Client: The target is a gluconate 2-dehydrogenase subunit 3 family protein from Alphaproteobacteria.

Target sequence: MSKPATAKLSADDRAIFGAIADFLVPKTAKMPAATEVGVAAGGIDDVLKFRPDLIEDFHRGLEKAKGLTGAKAAELLFETDKDAFGAVSLAASGAYYMSPKVRQIIGYPGQESLTYDNHETPDYLTNGMLERVARRGPTYKPTPR

Starting minibinder sequence: SREEYLERLSQQTAMAVFGGESPEVILDLLERIIEGSTVREVRKSFLRFNELAEEIADFNENN

Modelled complex:
Amino acid sequence: MSKPATAKLSADDRAIFGAIADFLVPKTAKMPAATEVGVAAGGIDDVLKFRPDLIEDFHRGLEKAKGLTGAKAAELLFETDKDAFGAVSLAASGAYYMSPKVRQIIGYPGQESLTYDNHETPDYLTNGMLERVARRGPTYKPTPR
Amino acid sequence: SREEYLERLSQQTAMAVFGGESPEVILDLLERIIEGSTVREVRKSFLRFNELAEEIADFNENN
Repeated sequence: MSKPATAKLSADDRAIFGAIADFLVPKTAKMPAATEVGVAAGGIDDVLKFRPDLIEDFHRGLEKAKGLTGAKAAELLFETDKDAFGAVSLAASGAYYMSPKVRQIIGYPGQESLTYDNHETPDYLTNGMLERVARRGPTYKPTPR
Repeated sequence: SREEYLERLSQQTAMAVFGGESPEVILDLLERIIEGSTVREVRKSFLRFNELAEEIADFNENN
């Protein structure tokens, strides 16, 4: 009796998964594509460690997806194998939103602002000086009326 | 109703993701949203999460 299979993904498996993930979790103007935050590189491995019950359905989904675009693969899985669709969809979204990069972008407001502390000081200091001079204006006392 | 259920799950998932909840909580909520959803519904839910994340990132850069 062989030992239980582990969640081993070939490079081809990862490419197929990445295409589906990029389709299911659309890139926006400031949010990266799923593959840019490593969902197919390491993120999927983390999801399958948390949810090993997904492994069989996930692998079956990728087999059915071979040769398809991410969009066509997702639609085919939904139409023909909803368990595989569910496993792949959960893996894609889980890997994305568990990603340190994505969580850093969408973390609590203000928390990430300190990561990129650079050249803002001179600009606002200069503007403050100009505003302070303008607010000072002429040093005169208003004439009472 | 199912629409109310999905709406509540979407709100809970957004709060969990933005609140830094554990992977187990996030995966459970995502799984509930995906179960019974079409491809289009799944994409719409995740697009909404990314749109909110984009606004938060933009807010942090400007404030």

Consultant: All the structures and binding outcomes here are computed predictions, not assay measurements.

Client: The first step is R32E, on binder helix 2, where Arg32 has no steady contact with the target. For binding, is that an upgrade or a downgrade?

Consultant: Neither; it is predicted to be a sideways move. Glu32 finds no steady partner either, which probably explains why reversing the charge matters little. The starting sequence remains the working design.

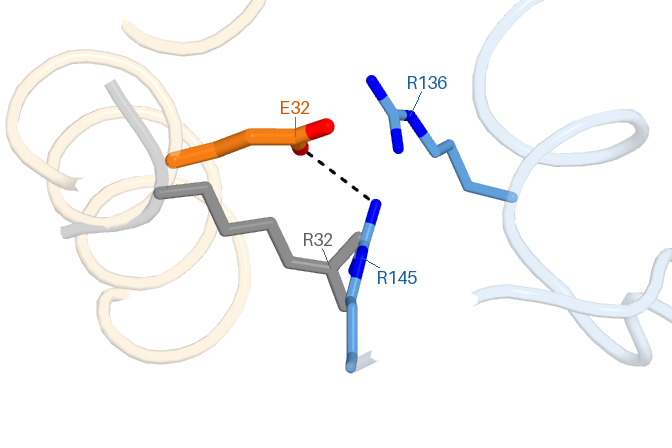
R32E near target Arg136 and Arg145, with the old binder laid onto the new pose, the old side chain gray, the new one orange and target residues blue. In every panel, a dashed line is a polar contact in that particular model; the description keeps to bonds found in a majority of the models.

Client: Val42, on binder helix 3, rests against target Phe85. Does V42M outperform the working design?

Consultant: No, they are predicted to perform alike. Met42 reaches target Leu24 and Ser89 as well as Phe85, but the wider reach brings no evident benefit, so valine stays.

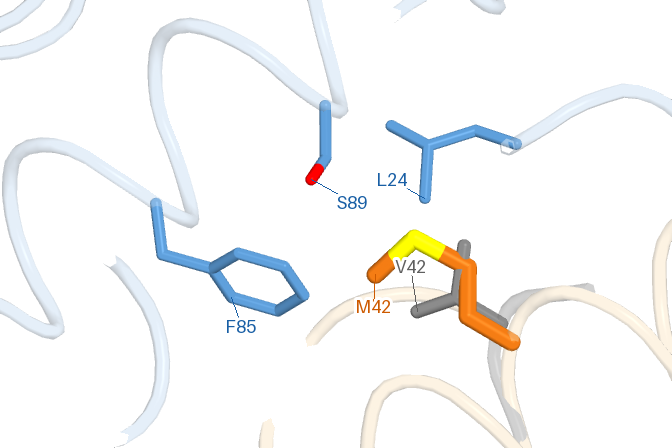
V42M beside target Leu24, Phe85 and Ser89.

Client: Should L30D/E61F go into affinity maturation? Binder Leu30, on helix 2, lies against target Ser93 and Tyr97, while Glu61, on helix 3, forms a salt bridge with target Lys30.

Consultant: It is optional, since predicted binding seems unaffected, and it is not carried forward. In a shifted pose, Asp30 hydrogen-bonds to target Ser93 and still meets Tyr97, while Phe61 has no steady partner. Binder Phe46 and Asn50 lose their hydrogen bonds to the target, so gains and losses may cancel.

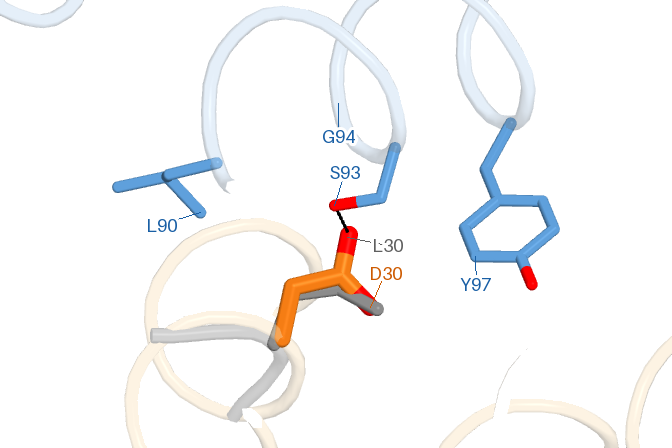
L30D among target Leu90, Ser93, Gly94 and Tyr97, with the old binder laid onto the new pose.

Client: Binder Ile34, on helix 2, touches target Ser89 and Leu90, and Ala53, on helix 3, touches target Met31 and Ile106. Is I34V/A53F an upgrade or a downgrade?

Consultant: Neither, by the prediction, so the working design stands. The pose moves, with Val34 giving up target Leu90 and Phe53 adding target Tyr97. Less packing at one site may offset more at the other, though this step cannot separate them.

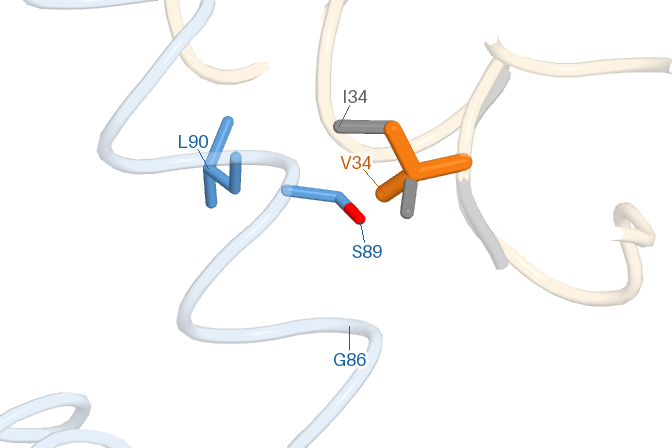
I34V near target Gly86, Ser89 and Leu90, with the old binder laid onto the new pose.

Client: Does L30W/T38M/R43D outperform the working design? Binder Leu30 meets target Ser93 and Tyr97, and Thr38, in a binder loop, meets target Phe78. Arg43, on helix 3, lies along target Phe23, Leu24 and Pro26 and hydrogen-bonds to the Phe23 backbone.

Consultant: No, it is predicted to underperform by a wide margin and is dropped. No reliable bound arrangement emerges, so I cannot describe new contacts. Tryptophan may be too bulky, and aspartate lacks arginine's reach and hydrogen-bond donors, but none of the three substitutions can be singled out.

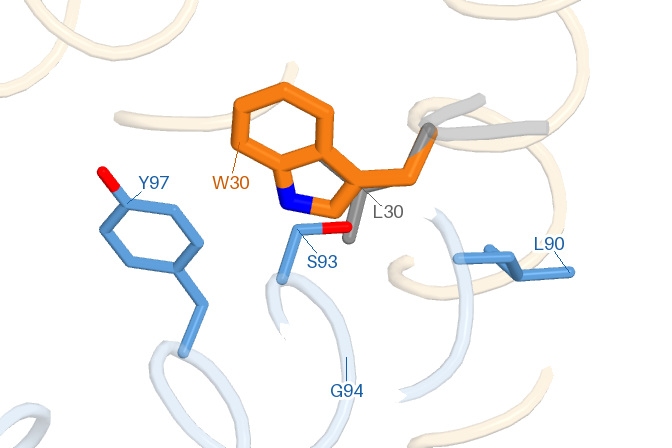
L30W among target Leu90, Ser93, Gly94 and Tyr97, with the variant laid onto the earlier design's pose.

Client: Ile26, on binder helix 2, only grazes target Arg103. Does I26Y belong in affinity maturation?

Consultant: It is optional, as modelled binding hardly changes, and isoleucine stays. Tyr26 settles against target Met98, but the pose shifts and binder Leu27 loses target Leu90 and Met98. That looks like packing traded between neighbors.

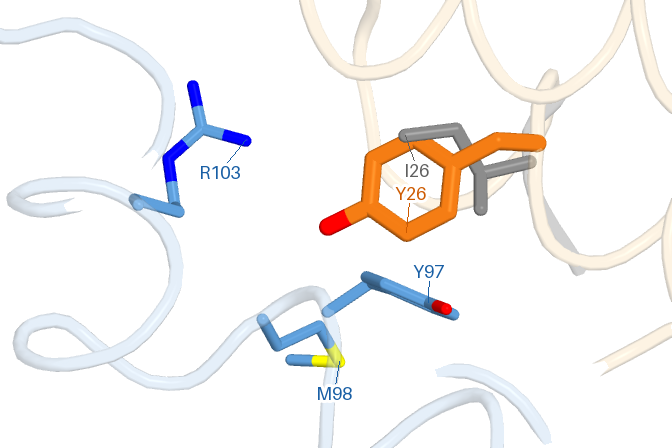
I26Y near target Tyr97, Met98 and Arg103, with the old binder laid onto the new pose.

Client: On binder helix 1, Phe18 leans on target Ile106. Is F18L an upgrade or a downgrade?

Consultant: The prediction is a sideways move, and it is not kept. Leu18 holds target Ile106 and adds Gly107, while binder Val17 loses target Tyr97. An aromatic ring seems unnecessary for maintaining the contact at position 18.

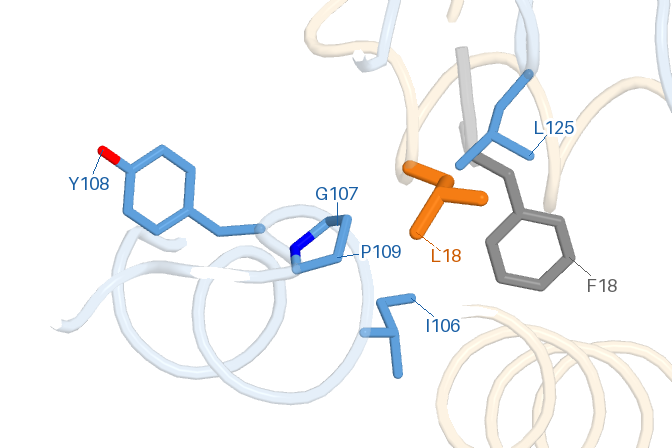
F18L near target Ile106, Gly107 and Tyr108, with the old binder laid onto the new pose.

Client: Ala57, on binder helix 3, just brushes target Ile105. Does A57I outperform the working design?

Consultant: Yes, it is predicted to bind better. Ile57 sits against target Lys30 and Ile105, and its larger nonpolar side chain plausibly fills space that alanine leaves open. The pose also adjusts, bringing binder Phe46 against target Leu24 and binder Glu24 against target Phe50, though some other contacts lapse. A57I joins the working design.

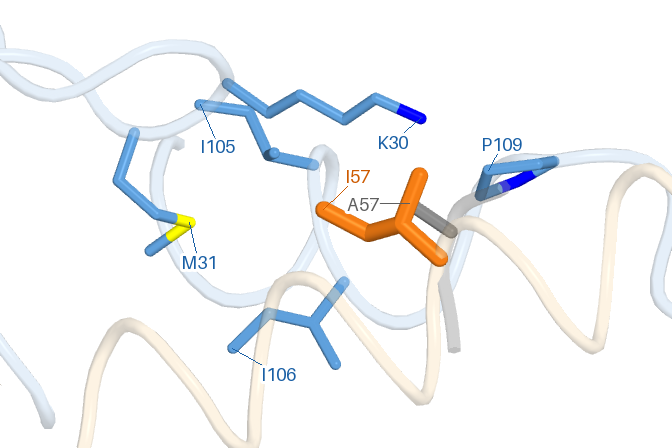
A57I beside target Lys30, Ile105 and Ile106, with the old binder laid onto the new pose.

Client: Should M15V/L27K go into affinity maturation? Binder Met15, on helix 1, contacts target Val133, and Leu27, on helix 2, contacts target Leu90 and Met98.

Consultant: No, it seems to undermine predicted binding severely. Val15 meets target Met129 instead, while Lys27 keeps target Met98, loses Leu90 and lies against Arg51. Placing a positive charge in a greasy patch beside an arginine is a likely cost, although M15V may contribute too.

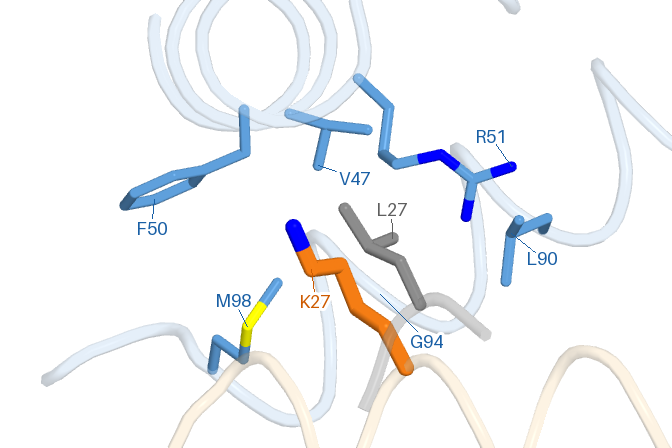
L27K among target Phe50, Arg51, Leu90 and Met98.

Client: Binder Phe18 touches target Ile106, and binder Ala53 touches target Met31 and Ile106. Is F18Y/A53F an upgrade or a downgrade?

Consultant: A predicted upgrade, and both substitutions join A57I in the working design. Tyr18 keeps target Ile106, Phe53 adds target Tyr97 to its position's contacts, and binder Ile26 now reaches target Met98. The ring at 53 may fill a hydrophobic hollow more completely. Still, A53F gives no gain alongside I34V in the earlier background, so the credit belongs to the pair.

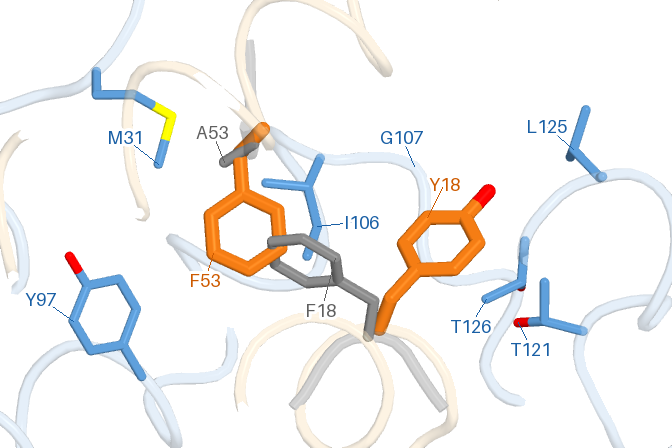
F18Y/A53F with target residues including Met31, Tyr97, Ile106 and Thr126.

Client: Binder Leu30 now rests on target Ser93 alone. Does L30I outperform the working design?

Consultant: No, their computed performance is alike, and leucine stays. Ile30 keeps target Ser93 and adds Leu90. Binder Asn50 gains a hydrogen bond to target Tyr96, but the backbone of binder Phe46 loses its bond to target Tyr97, and binder Ile26 leaves target Met98. The changes may simply balance.

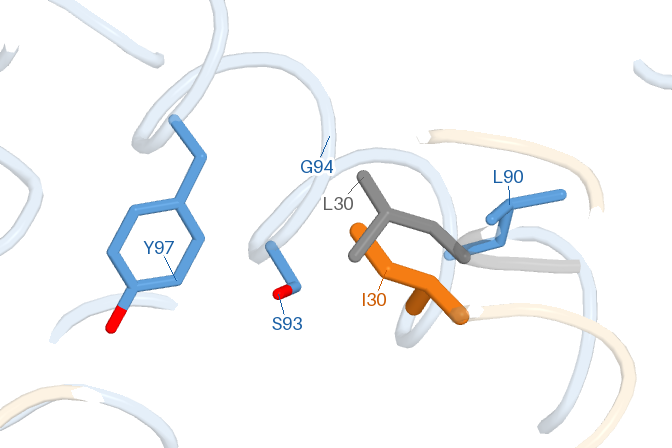
L30I among target Leu90, Ser93, Gly94 and Tyr97.

Client: Phe59, on binder helix 3, lies against target Leu125. Is F59Y worth taking into affinity maturation?

Consultant: It is optional, with no expected effect on binding, and is left out. Tyr59 loses that packing and only skims target Arg132, suggesting that the original contact contributes little.

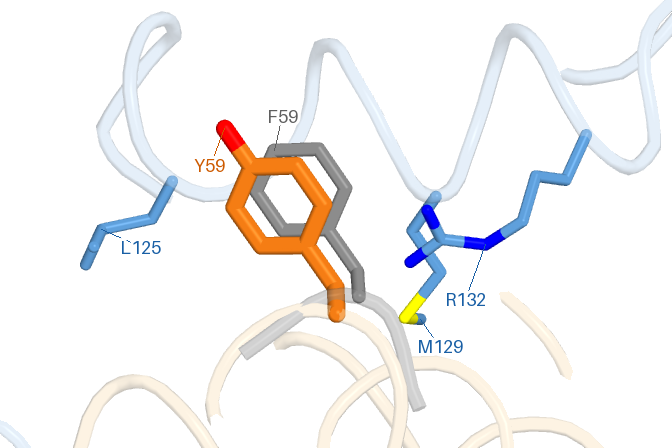
F59Y near target Leu125, Met129 and Arg132.

Client: Is G19Q/F49I/E54R an upgrade or a downgrade? Binder Gly19, on helix 1, grazes target Tyr108. On helix 3, Phe49 meets target Tyr97, while Glu54 touches target Lys30 and Met31 and hydrogen-bonds to Thr28 and the Lys30 backbone.

Consultant: It is predicted to be an upgrade, and all three enter the working design. Gln19 still only grazes target Tyr108, Ile49 keeps target Tyr97, and Arg54 lies against target Lys30 without the former hydrogen bonds. Those local contacts do not explain the gain. It may arise elsewhere, as binder Tyr18 reaches target Leu130, binder Leu30 regains target Tyr97, and binder Asn50 hydrogen-bonds to target Tyr96. No single substitution can take the credit.

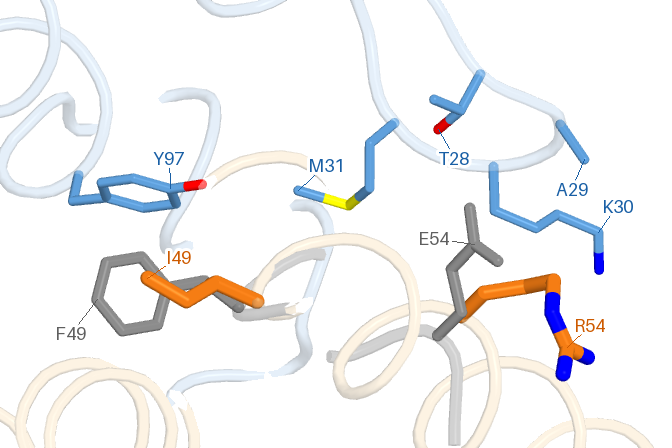
F49I/E54R with target Thr28, Lys30, Met31 and Tyr97.

Client: Does Q12E/E24M/E31K outperform the working design? Binder Gln12, on helix 1, contacts target Tyr140. On helix 2, Glu24 brushes target Phe50, while Glu31 touches target Leu90 and forms a salt bridge with target Arg51.

Consultant: No, they are modelled as performing alike, so nothing changes. Glu12 has no steady partner, Met24 still only brushes target Phe50, and Lys31 loses the salt bridge and scarcely reaches target Leu90. That charge pair appears dispensable, at least in this combination.

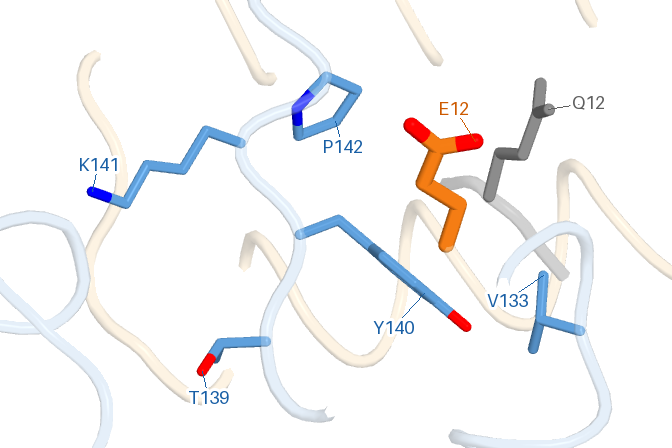
Q12E near target Val133, Tyr140 and Pro142.

Client: Should E24R go into affinity maturation? It replaces the same binder Glu24 at the edge of target Phe50.

Consultant: Optional; predicted binding seems unaffected, and glutamate stays. Arg24 makes equally faint contact with target Phe50. Negative, nonpolar and positive side chains all seem acceptable here, probably because they hardly engage the target.

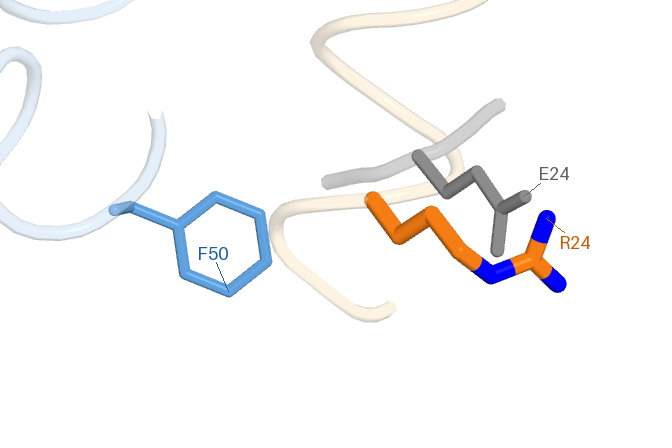
E24R beside target Phe50.

Client: Binder Leu30 sits against target Ser93 and Tyr97. Is L30F an upgrade or a downgrade?

Consultant: Neither, according to the prediction, and it is not adopted. Phe30 has the same partners, so the site seems to accommodate a ring without rewarding it.

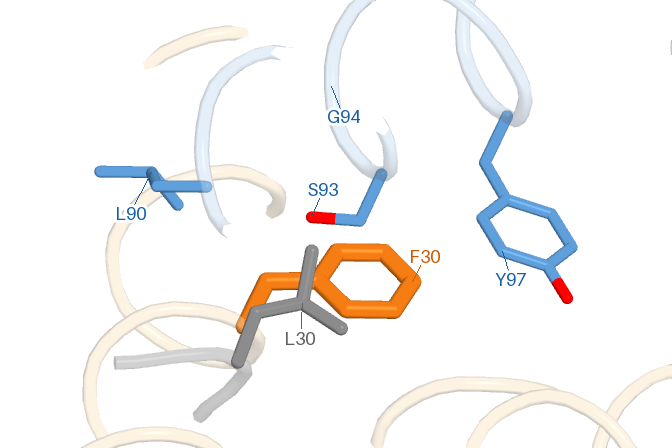
L30F among target Leu90, Ser93, Gly94 and Tyr97.

Client: Ala14, on binder helix 1, has no steady target contact, while binder Leu27 meets target Leu90 and Met98. Does A14G/L27F outperform the working design?

Consultant: No, they are expected to bind alike, and the working design stands. Gly14 also lacks a partner, while Phe27, in a shifted pose, keeps leucine's contacts and adds target Val47, Phe50, Arg51 and Gly94. Either the extra packing adds little, or glycine's tendency to loosen a helix offsets it.

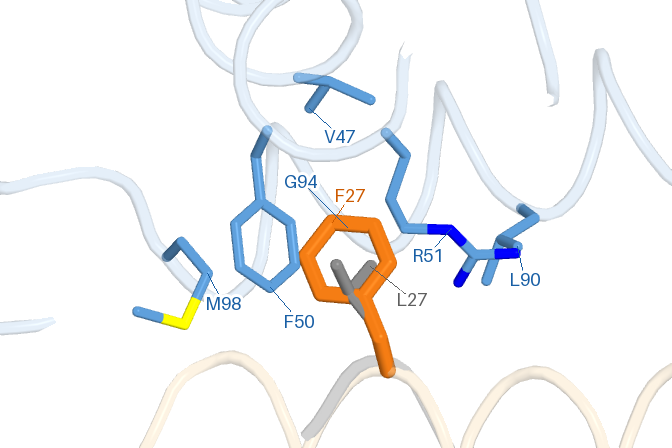
L27F among target Val47, Phe50, Arg51, Leu90, Gly94 and Met98, with the old binder laid onto the new pose.

Client: Should Q11K/R32Q/R40K go into affinity maturation? Binder Gln11, on helix 1, and Arg40, on helix 3, have no steady target partners, and binder Arg32 now skims target Thr143 and Arg145.

Consultant: It is optional, with computed binding about the same, and is left out. The pose shifts, but none of the new side chains holds a target contact, which probably explains the tolerance.

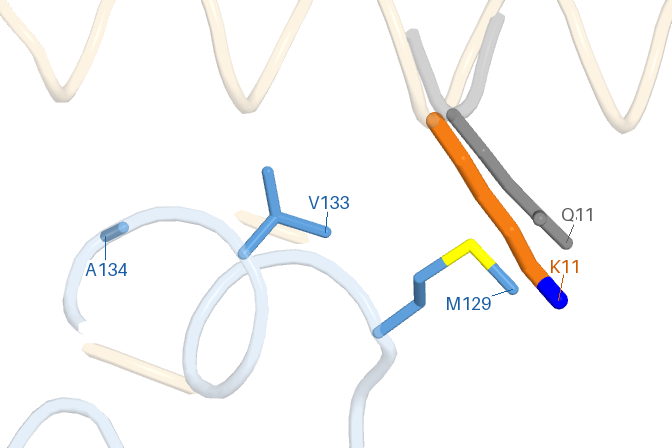
Q11K near target Met129, Val133 and Ala134, with the old binder laid onto the new pose.

Client: Binder Val42 rests on target Phe85. Is V42F an upgrade or a downgrade?

Consultant: A large predicted downgrade, so valine stays. Phe42 touches target Leu24, Phe85 and Ser89, the same residues that methionine reaches without penalty. Here, though, the pose shifts, and binder Phe46 loses target Leu24 and Val25 while gaining packing against Tyr97. A rigid ring may displace its neighbor where a flexible chain can adapt.

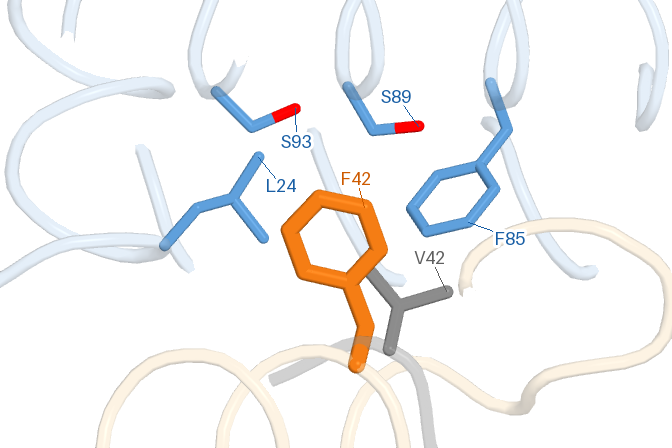
V42F beside target Leu24, Phe85, Ser89 and Ser93.

Client: Which design ranks best overall?

Consultant: The one carrying F18Y/G19Q/F49I/A53F/E54R/A57I, which is predicted to bind far better than the start.

Its sequence: SREEYLERLSQQTAMAVYQGESPEVILDLLERIIEGSTVREVRKSFLRINELFREIIDFNENN

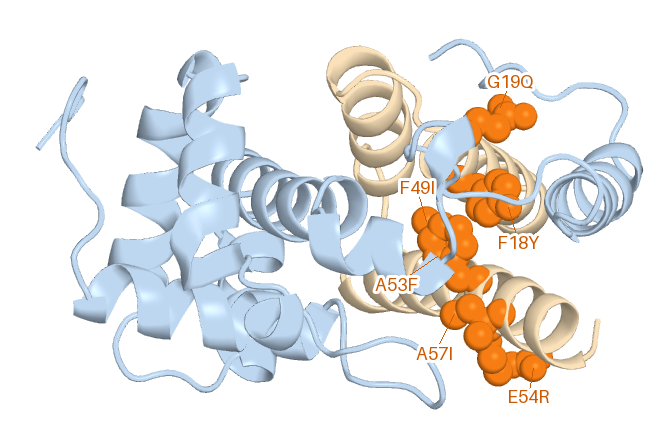
The whole final complex, with the target pale blue, the binder pale orange and side chains that differ from the start as orange spheres.

Client: What does this target want from a binder?

Consultant: The predictions favor a broad, mostly hydrophobic face. On binder helix 3, that means compact Val39 and Val42 at target Phe85, aromatic Phe46 at target Leu24 and Val25, and a nonpolar residue at 49 against target Tyr97. Isoleucine at 57, beside target Lys30 and Ile105, is the one gain traceable to a single substitution. Binder Phe53 and Tyr18, around target Ile106, are favored as a pair, and Gln19, Ile49 and Arg54 as a group.

On binder helix 2, nonpolar Pro23, Leu27 and Ile34 together cover target Phe50, Leu90 and Met98, while position 30 accepts varied side chains. The best model also has hydrogen bonds from binder Arg43 to the target Phe23 backbone and from binder Asn50 to target Tyr96 and Tyr97, with binder Asp58 and Glu61 pairing with target Lys30. Charge at binder positions 24, 31, 32 and 61 seems to matter little in the variants tried.

The predictions argue against phenylalanine at 42, against M15V/L27K, which puts a charge into the hydrophobic patch, and against L30W/T38M/R43D. They favor added bulk where there seems to be room for it, and extra contacts alone do not ensure better predicted binding.